# Fitting a nanobody to ribosomal protein L14

A loop tyrosine, able both to hydrogen-bond and to offer an aromatic face, marks this site on 60S ribosomal protein L14 from flowering plants (Mesangiospermae). Beside it run strands rich in leucine and valine. All structures and outcomes here were computed, and none was measured in an assay.

Target sequence: MRYVEIGRLALVNYGKEYGRLLVIVDVIDQNKALVDAPDMVRSQMNLKRLSLTDIKIDIKRVPKKRALIEAMETAEGWNYQAGACKTQKGE

Starting nanobody, numbered sequentially along the chain: EVKLVESGGGLVQPGGSLRLSCAASGSLSSFLIVGWYRQTPGKQRDLVADILSGGHTKYGDSVKGRFTISRDNTKNTVYLQMNSLKPEDTAVYYCYGRKGFRKYYWGQGTQVTVSS

Structure prediction before any mutation:
């Protein structure tokens, strides 16, 4: 089951932003959510514009942009930031 | 490993039809977006059509009404039915899929040439 919840990935399903992938970072009310992605300004969006995906990432409500990006990278298996914070820069 | 393989391209006369297929090596239902772009030499890839996991579709203005995208998750295949083909439809057609924010996948491309 796909629920409207914090950490749910969704696609904008009509209008100018059609096809944009974003994350629900807060549920404002029964009709609106706060949404964000690495390349957008965090904003409110009507839930009717959103098609929920099966993907949910583990985040707190209304995370800092940096924390959101890190959670997305971790969920997608990018090893660039994994564990060893200085390894990639340690030259 | 995810792979997308196009087929069905070729040479066709103006007014003709072609059906492109894109076979996915994994489950097609796991893609958030699947679709088709096309590219002519010296130009950027242009959206032809895509379909979201929720079923919504979008078409490029120049192909609307002539092309139809569909998918068959049981066959792991995305189709592009191209009707009423015109010389300006000549391009390399690429299947593409998106599984996440940085998980984009492209096929090798298939040439479509519309010429008398």
């Amino acid at each position: 089951m796909r629920y409207v919840e914090i950490g749910r990935l969704a696609l904008v399903n009509y209008g100018k932003e059609y096809g944009r992938l974003l994350v629900i970072v807060d549920v404002i009310d029964q009709n609106k959510a706060l949404v964000d992605a690495p390349d957008m300004v965090r904003s409110q969006m009507n839930l009717k514009r959103l098609s929920l995906t099966d993907i949910k990432i583990d985040i707190k409500r209304v995370p800092k942009k940096r924390a959101l990006i890190e959670a997305m990278e971790t969920a997608e298996g990018w090893n660039y930031q994994a564990g060893a914070c200085k390894t990639q820069k340690g030259e | 490993e995810v792979k997308l393989v196009e087929s069905g391209g070729g040479l066709v006369q103006p007014g003709g039809s072609l059906r492109l297929s894109c076979a996915a090596s994994g489950s097609l239902s796991s893609f958030l977006i699947v679709g088709w772009y096309r590219q002519t030499p010296g130009k950027q890839r242009d959206l032809v059509a895509d379909i979201l996991s929720g079923g919504h579709t979008k078409y490029g203005d120049s192909v609307k009404g002539r092309f139809t995208i569909s998918r068959d998750n049981t066959k792991n295949t995305v189709y592009l039915q191209m009707n009423s083909l015109k010389p300006e439809d000549t391009a390399v057609y690429y299947c593409y899929g998106r599984k996440g924010f940085r998980k984009y996948y492209w096929g090798q491309g298939t040439q479509v040439t519309v010429s008398s």

At the start, the binder's CDR2 loop met that tyrosine, Tyr18, while CDR1 lay on the target's strands and CDR3 reached its helical Met72 and Glu76. Every change below was made in the binder, and each mutant was built on and compared with the best design so far.

## Mutant 1

Leu32→Ile, Lys58→Arg and Arg102→Gln together were predicted to be helpful. In CDR1, Ile32 kept the target's Leu21 and Thr53 and traded Ile55 for Leu11. In CDR2, Arg58 held the target's Tyr18 as lysine had. In CDR3, Gln102 gave up a salt bridge to the target's Glu73 and packing on Trp78, so that bridge appeared dispensable. All three changes were carried forward.

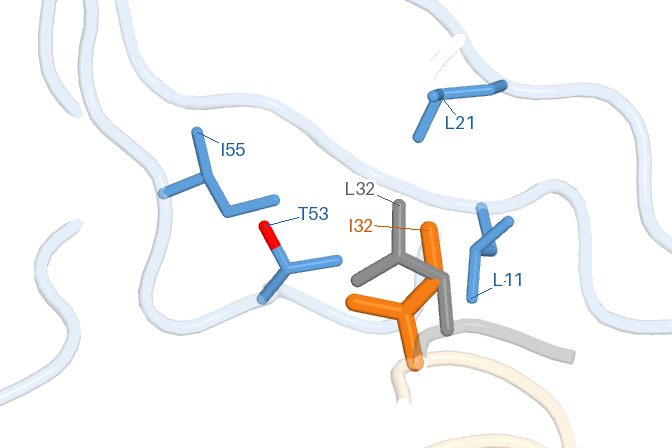
Leu32→Ile beside target Leu11, Leu21, Thr53 and Ile55, with the old side chain gray, the new one orange and the target's residues blue. Throughout, dashed lines are the polar contacts of just the one model drawn; the discussion ignores those that don't recur across predictions.

## Mutant 2

With Ile32→Tyr and His56→Gln, the nanobody was far less likely to bind, by the model, and could not be placed reliably. Tyrosine may have been too bulky for isoleucine's seat on the target's leucines. Alternatively, glutamine may have disturbed histidine's hydrogen bonds to the target's Tyr18 and Ser51.

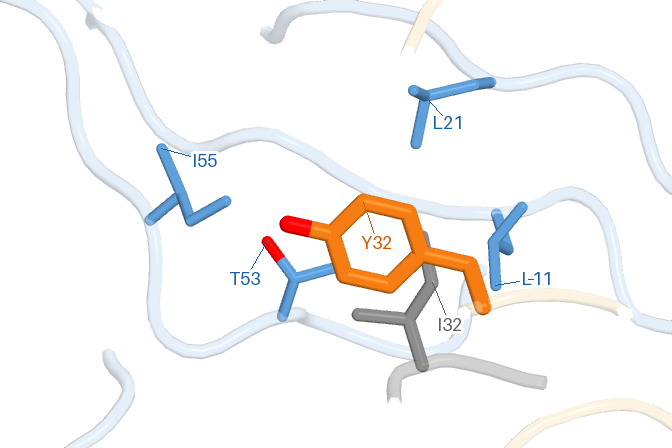
Ile32→Tyr beside target Leu11, Leu21, Thr53 and Ile55.

## Mutant 3

Ser53→Ala with Gly100→Arg was predicted to be very harmful. Ala53 touched the target's Thr53 but lacked the hydroxyl that had bonded to the backbone of target Leu52. Arg100 packed on the target's Glu76, which glycine had only grazed, while binder residues 101 and 102 lost their backbone hydrogen bonds to it. The added bulk perhaps displaced CDR3.

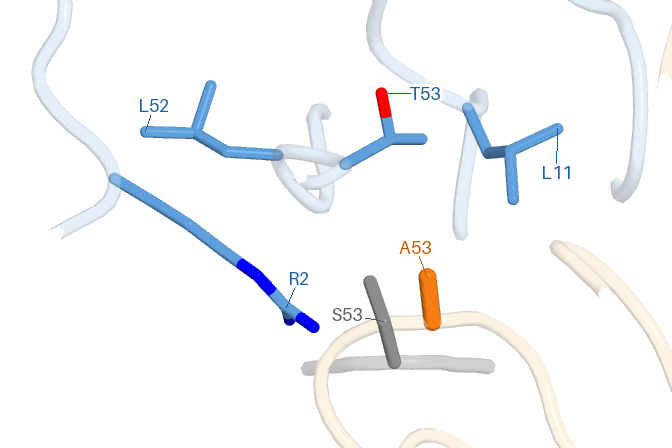
Ser53→Ala near target Arg2, Leu11, Leu52 and Thr53.

## Mutant 4

Leu52→Ala and Arg58→Asn left the design much less likely to bind, by the model, with no dependable pose. The binder's Leu52 had spanned the target's Leu11, Asn13 and Tyr18, and Arg58 had also lain against Tyr18. Shortening both probably left the tyrosine poorly covered.

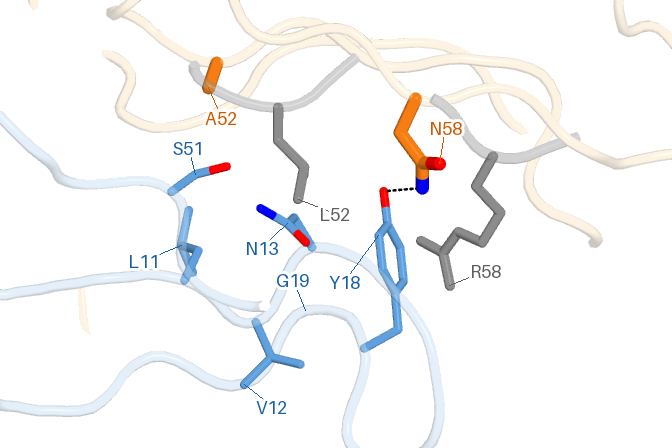
Leu52→Ala and Arg58→Asn around target Leu11, Asn13 and Tyr18.

## Mutant 5

Combining Leu52→Val, Gly54→Tyr and Phe101→Leu was predicted to do great harm, and the docking became uncertain. Valine shortened the reach toward the target's Tyr18, and tyrosine added bulk near its Arg2 and Ser51. Leucine replaced the ring that had covered the target's Leu9, Leu21, Val23 and Met72. Any of these could have been responsible.

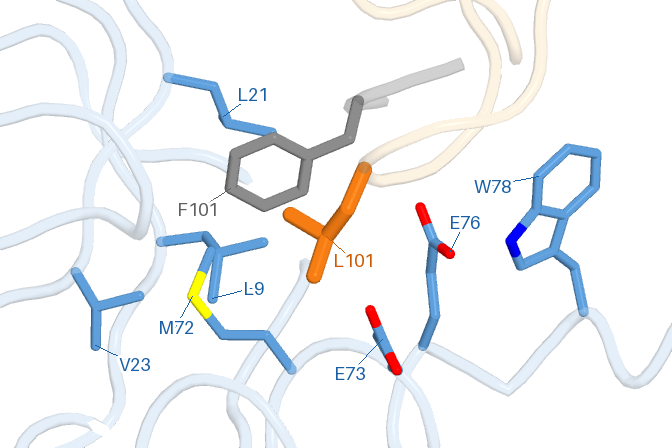
Phe101→Leu among target Leu9, Leu21, Val23 and Met72.

## Mutant 6

Arg58→Met, Arg98→His and Phe101→Pro made binding far less likely, by the model. No trustworthy pose emerged. The arginines had packed on the target's Tyr18 and Leu21, respectively. Proline has neither an aromatic ring nor a backbone NH, so it may have undone both phenylalanine's packing and its hydrogen bond to the target's Glu76.

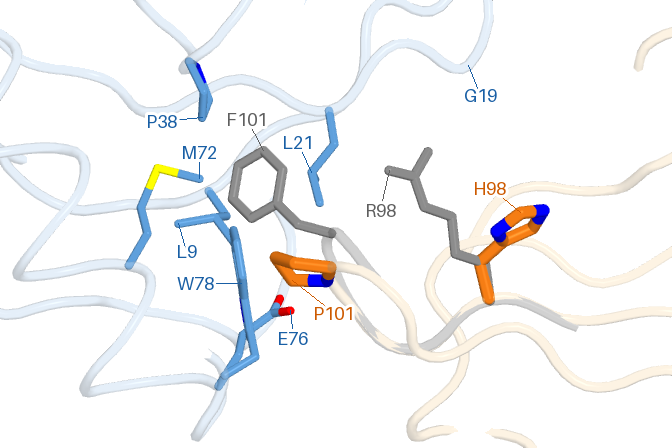
Phe101→Pro and Arg98→His, laid onto the earlier design's pose, near target Leu9, Leu21, Met72 and Glu76.

## Mutant 7

The pair His56→Asn and Arg58→Asn was predicted to be strongly harmful. Asn56 reproduced histidine's contacts with the target's Asn13, Tyr18 and Ser51. Asn58 still touched Tyr18 but lost its backbone hydrogen bond there, which suggested, without proving, that position 58 was the costly one.

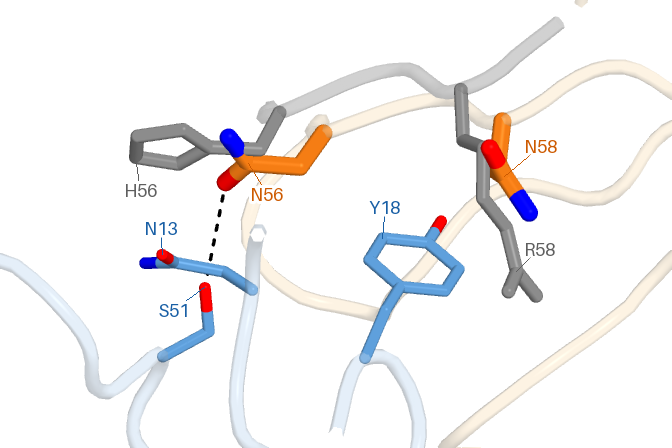
His56→Asn and Arg58→Asn beside target Asn13, Tyr18 and Ser51.

## Mutant 8

Ser53→Thr and Phe101→Trp made the nanobody more likely to bind, by the model. The binder's Thr53 exchanged a hydrogen bond to the backbone of target Leu52 for one to Arg2, and packed on the target's Thr53. Trp101 kept phenylalanine's contacts and extended its packing to the target's Leu22, Ala37, Pro38 and Glu76. The larger ring plausibly filled this mostly nonpolar patch better. Both changes entered the best design so far.

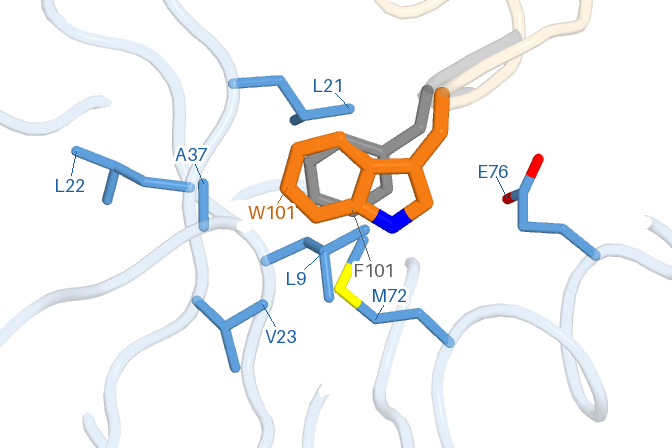
Phe101→Trp among target Leu9, Leu21, Leu22, Val23, Ala37, Met72 and Glu76.

## Mutant 9

Thr53→Ser with Thr57→Val was predicted to be harmful. Serine kept threonine's contacts and regained the bond to the backbone of target Leu52, while binder position 57 only brushed the target's Tyr18 before and after. The contacts did not explain the decline.

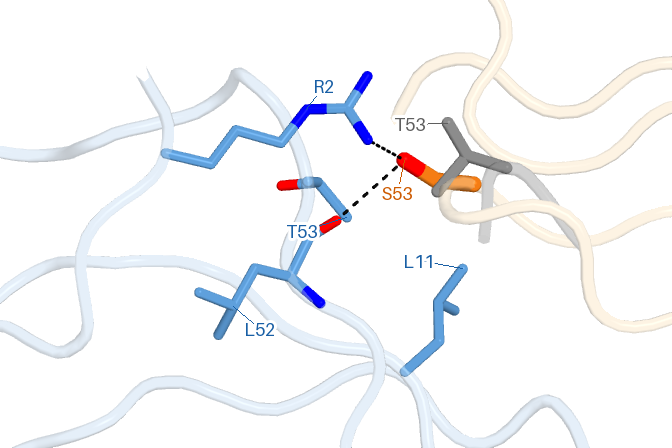
Thr53→Ser near target Arg2, Leu11, Leu52 and Thr53.

## Mutant 10

For Ile32→Ser, Gly100→Asp and Gln102→Glu, the predicted harm was severe, and the binder found no reliable position. Serine removed nonpolar bulk from the target's Leu11 and Leu21. Gln102 had been resting on the target's Trp78, and the new acids may have been repelled by nearby target Glu76.

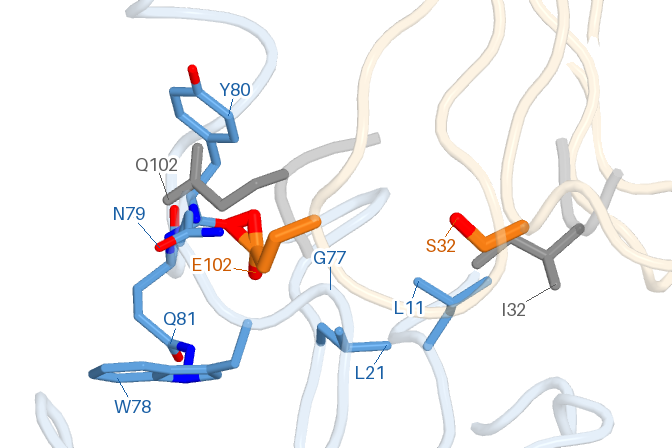
Gln102→Glu and Ile32→Ser near target Leu11, Leu21 and Trp78.

## Mutant 11

A design bearing Leu52→Ile and Trp101→Glu was far less likely to bind, by the model. Ile52 lost the target's Leu11, and Glu101 abandoned tryptophan's whole patch for the target's Tyr80. The pose shifted, breaking the binder's His56 bond to target Tyr18. Burying a charge among nonpolar residues is costly, which could explain the movement.

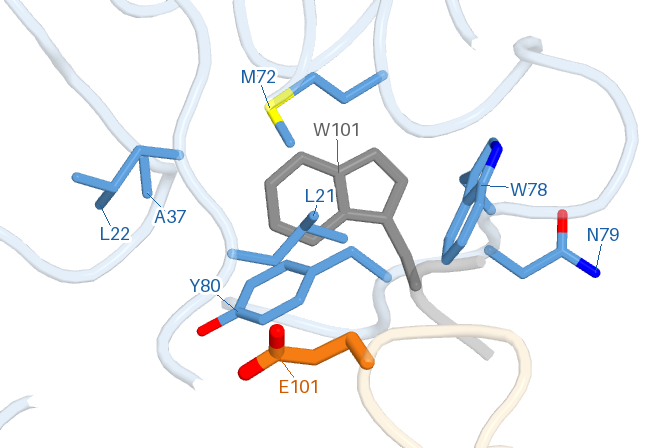
Trp101→Glu with target Leu21, Ala37, Met72 and Tyr80.

## Mutant 12

Ile33→Tyr, Thr57→Val and Arg58→Asp were together predicted to be highly harmful, leaving the pose unresolved. Tyrosine may have crowded the target's Leu11, on which CDR1's Ile33 had rested. Aspartate put a short acid where a long basic chain had lain along the target's Tyr18.

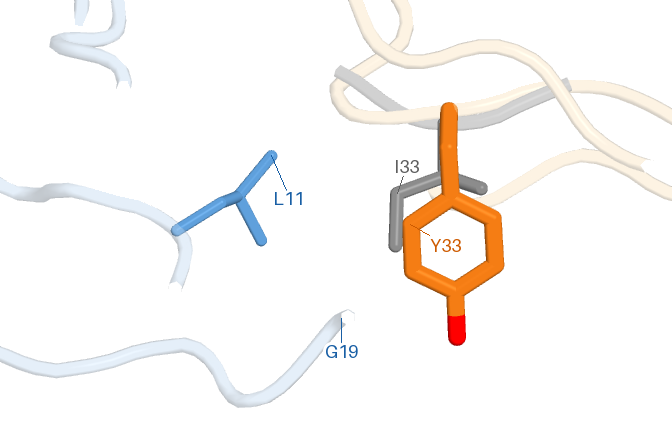
Ile33→Tyr, laid onto the earlier design's pose, beside target Leu11 and Gly19.

## Mutant 13

Ile33→Val, Ile51→Leu and Arg58→Lys were predicted to be harmless, though no real gain. Val33 still packed on the target's Leu11, and Lys58 preserved both packing and the backbone bond at its Tyr18. Binder position 51 lost only a marginal touch. Similar side chains seemed to do the same jobs, and the best design so far stayed unchanged.

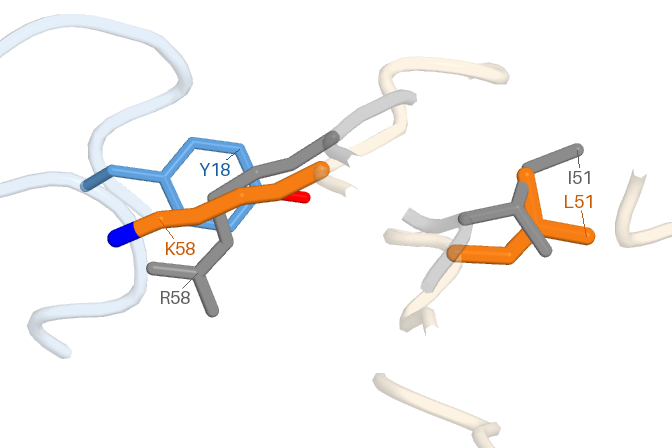
Arg58→Lys and Ile51→Leu near target Tyr18.

## Mutant 14

After Thr53→Asp, His56→Asn and Arg58→Asn, binding was much less likely, by the model, and no credible pose remained. Aspartate might have paired with the target's Arg2, as threonine's hydroxyl had. However, the same asparagines had already fared badly in mutant 7, so its own effect could not be read.

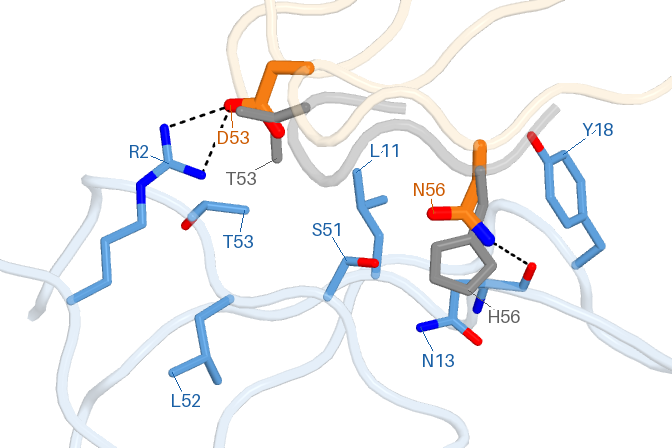
His56→Asn and Thr53→Asp near target Arg2, Asn13, Tyr18 and Ser51.

## Mutant 15

Ile33→Val, His56→Tyr and Gly100→Arg were predicted to be very harmful. Val33 kept the target's Leu11, but Tyr56 merely packed on target Ser51, where histidine had hydrogen-bonded. Arg100 formed a salt bridge with the target's Glu76, yet the binder's Trp101 lost its backbone bond to that glutamate and Lys103 lost its packing there. As in mutant 3, arginine seemed to disrupt its neighbours.

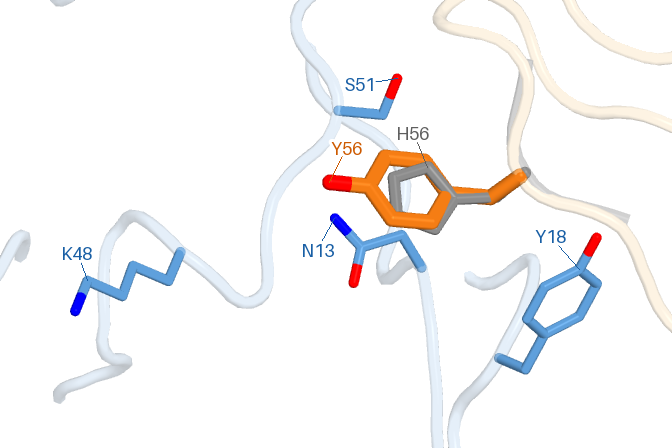
His56→Tyr beside target Asn13, Tyr18 and Ser51.

## Mutant 16

Ile33→Phe, Leu52→Val and Lys103→Arg sharply lowered the modelled likelihood of binding and gave no settled pose. Binder positions 33 and 52 had both touched the target's Leu11, so enlarging one and shrinking the other may have spoiled that fit. Arginine at least conserved lysine's charge beside the target's Glu76.

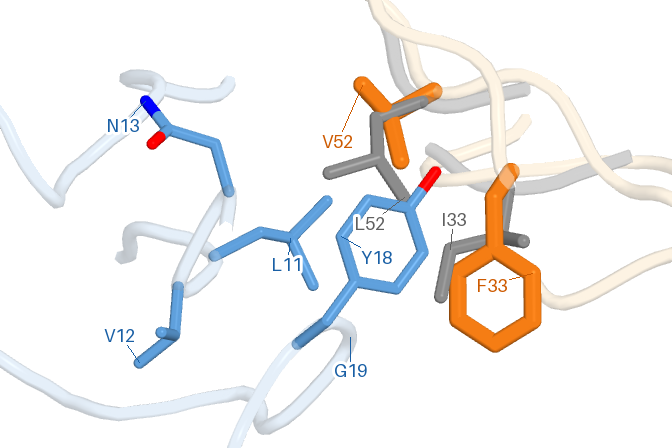
Leu52→Val and Ile33→Phe, laid onto the earlier design's pose, near target Leu11, Asn13 and Tyr18.

## Mutant 17

With Trp101→Phe and Gln102→Leu, the nanobody was less likely to bind, by the model. Leu102 kept the target's Trp78 and added a backbone bond to its Glu76, but Phe101 no longer reached the target's Leu22, Ala37 or Pro38. This agreed with mutant 8 in pointing toward tryptophan, although neither isolated it.

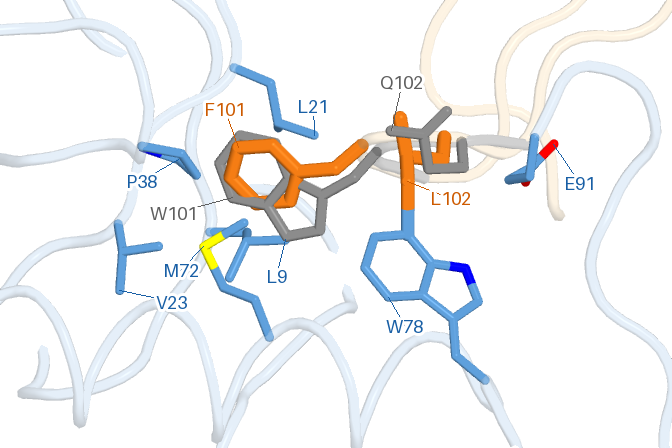
Trp101→Phe and Gln102→Leu near target Leu9, Leu21, Val23, Pro38, Met72 and Trp78.

## The resulting design

The best design overall was mutant 8, carrying Leu32→Ile, Ser53→Thr, Lys58→Arg, Phe101→Trp and Arg102→Gln. By the model it was far more likely to bind than the start, although confidence in its interface was only moderate.

Final sequence: EVKLVESGGGLVQPGGSLRLSCAASGSLSSFIIVGWYRQTPGKQRDLVADILTGGHTRYGDSVKGRFTISRDNTKNTVYLQMNSLKPEDTAVYYCYGRKGWQKYYWGQGTQVTVSS

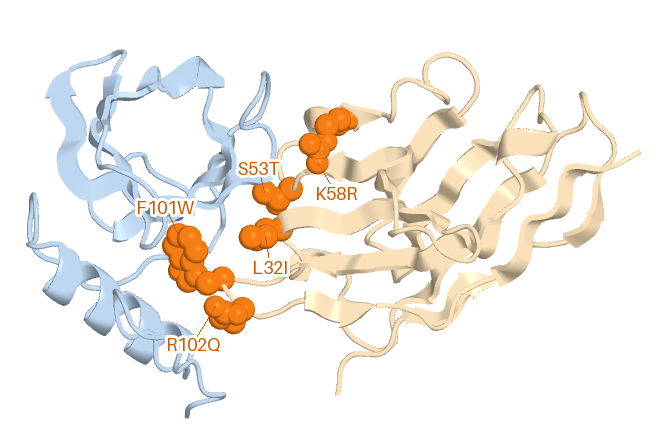
The whole final complex, with the target pale blue, the binder pale orange and side chains that differ from the start as orange spheres.

## What this target wants

No change was tested alone, so these preferences are inferences. The predictions favored a large aromatic at binder position 101, preferably tryptophan, on the target patch around Leu9, Leu21, Val23 and Met72, with its backbone bonded to Glu76. Around the target's Tyr18, they favored the binder's Leu52, His56 and a long basic residue at 58, alongside the hydrogen bond from Asp50, which was never varied. Branched aliphatic side chains at binder positions 32 and 33 suited the target's Leu11, and threonine at 53 suited its Arg2.

The predictions disfavored designs with aromatics at binder positions 32 or 33, shortened side chains at 52 or 58, or a nonaromatic residue at 101. They also favored keeping glycine at 100 over a charged replacement, even one that made a salt bridge.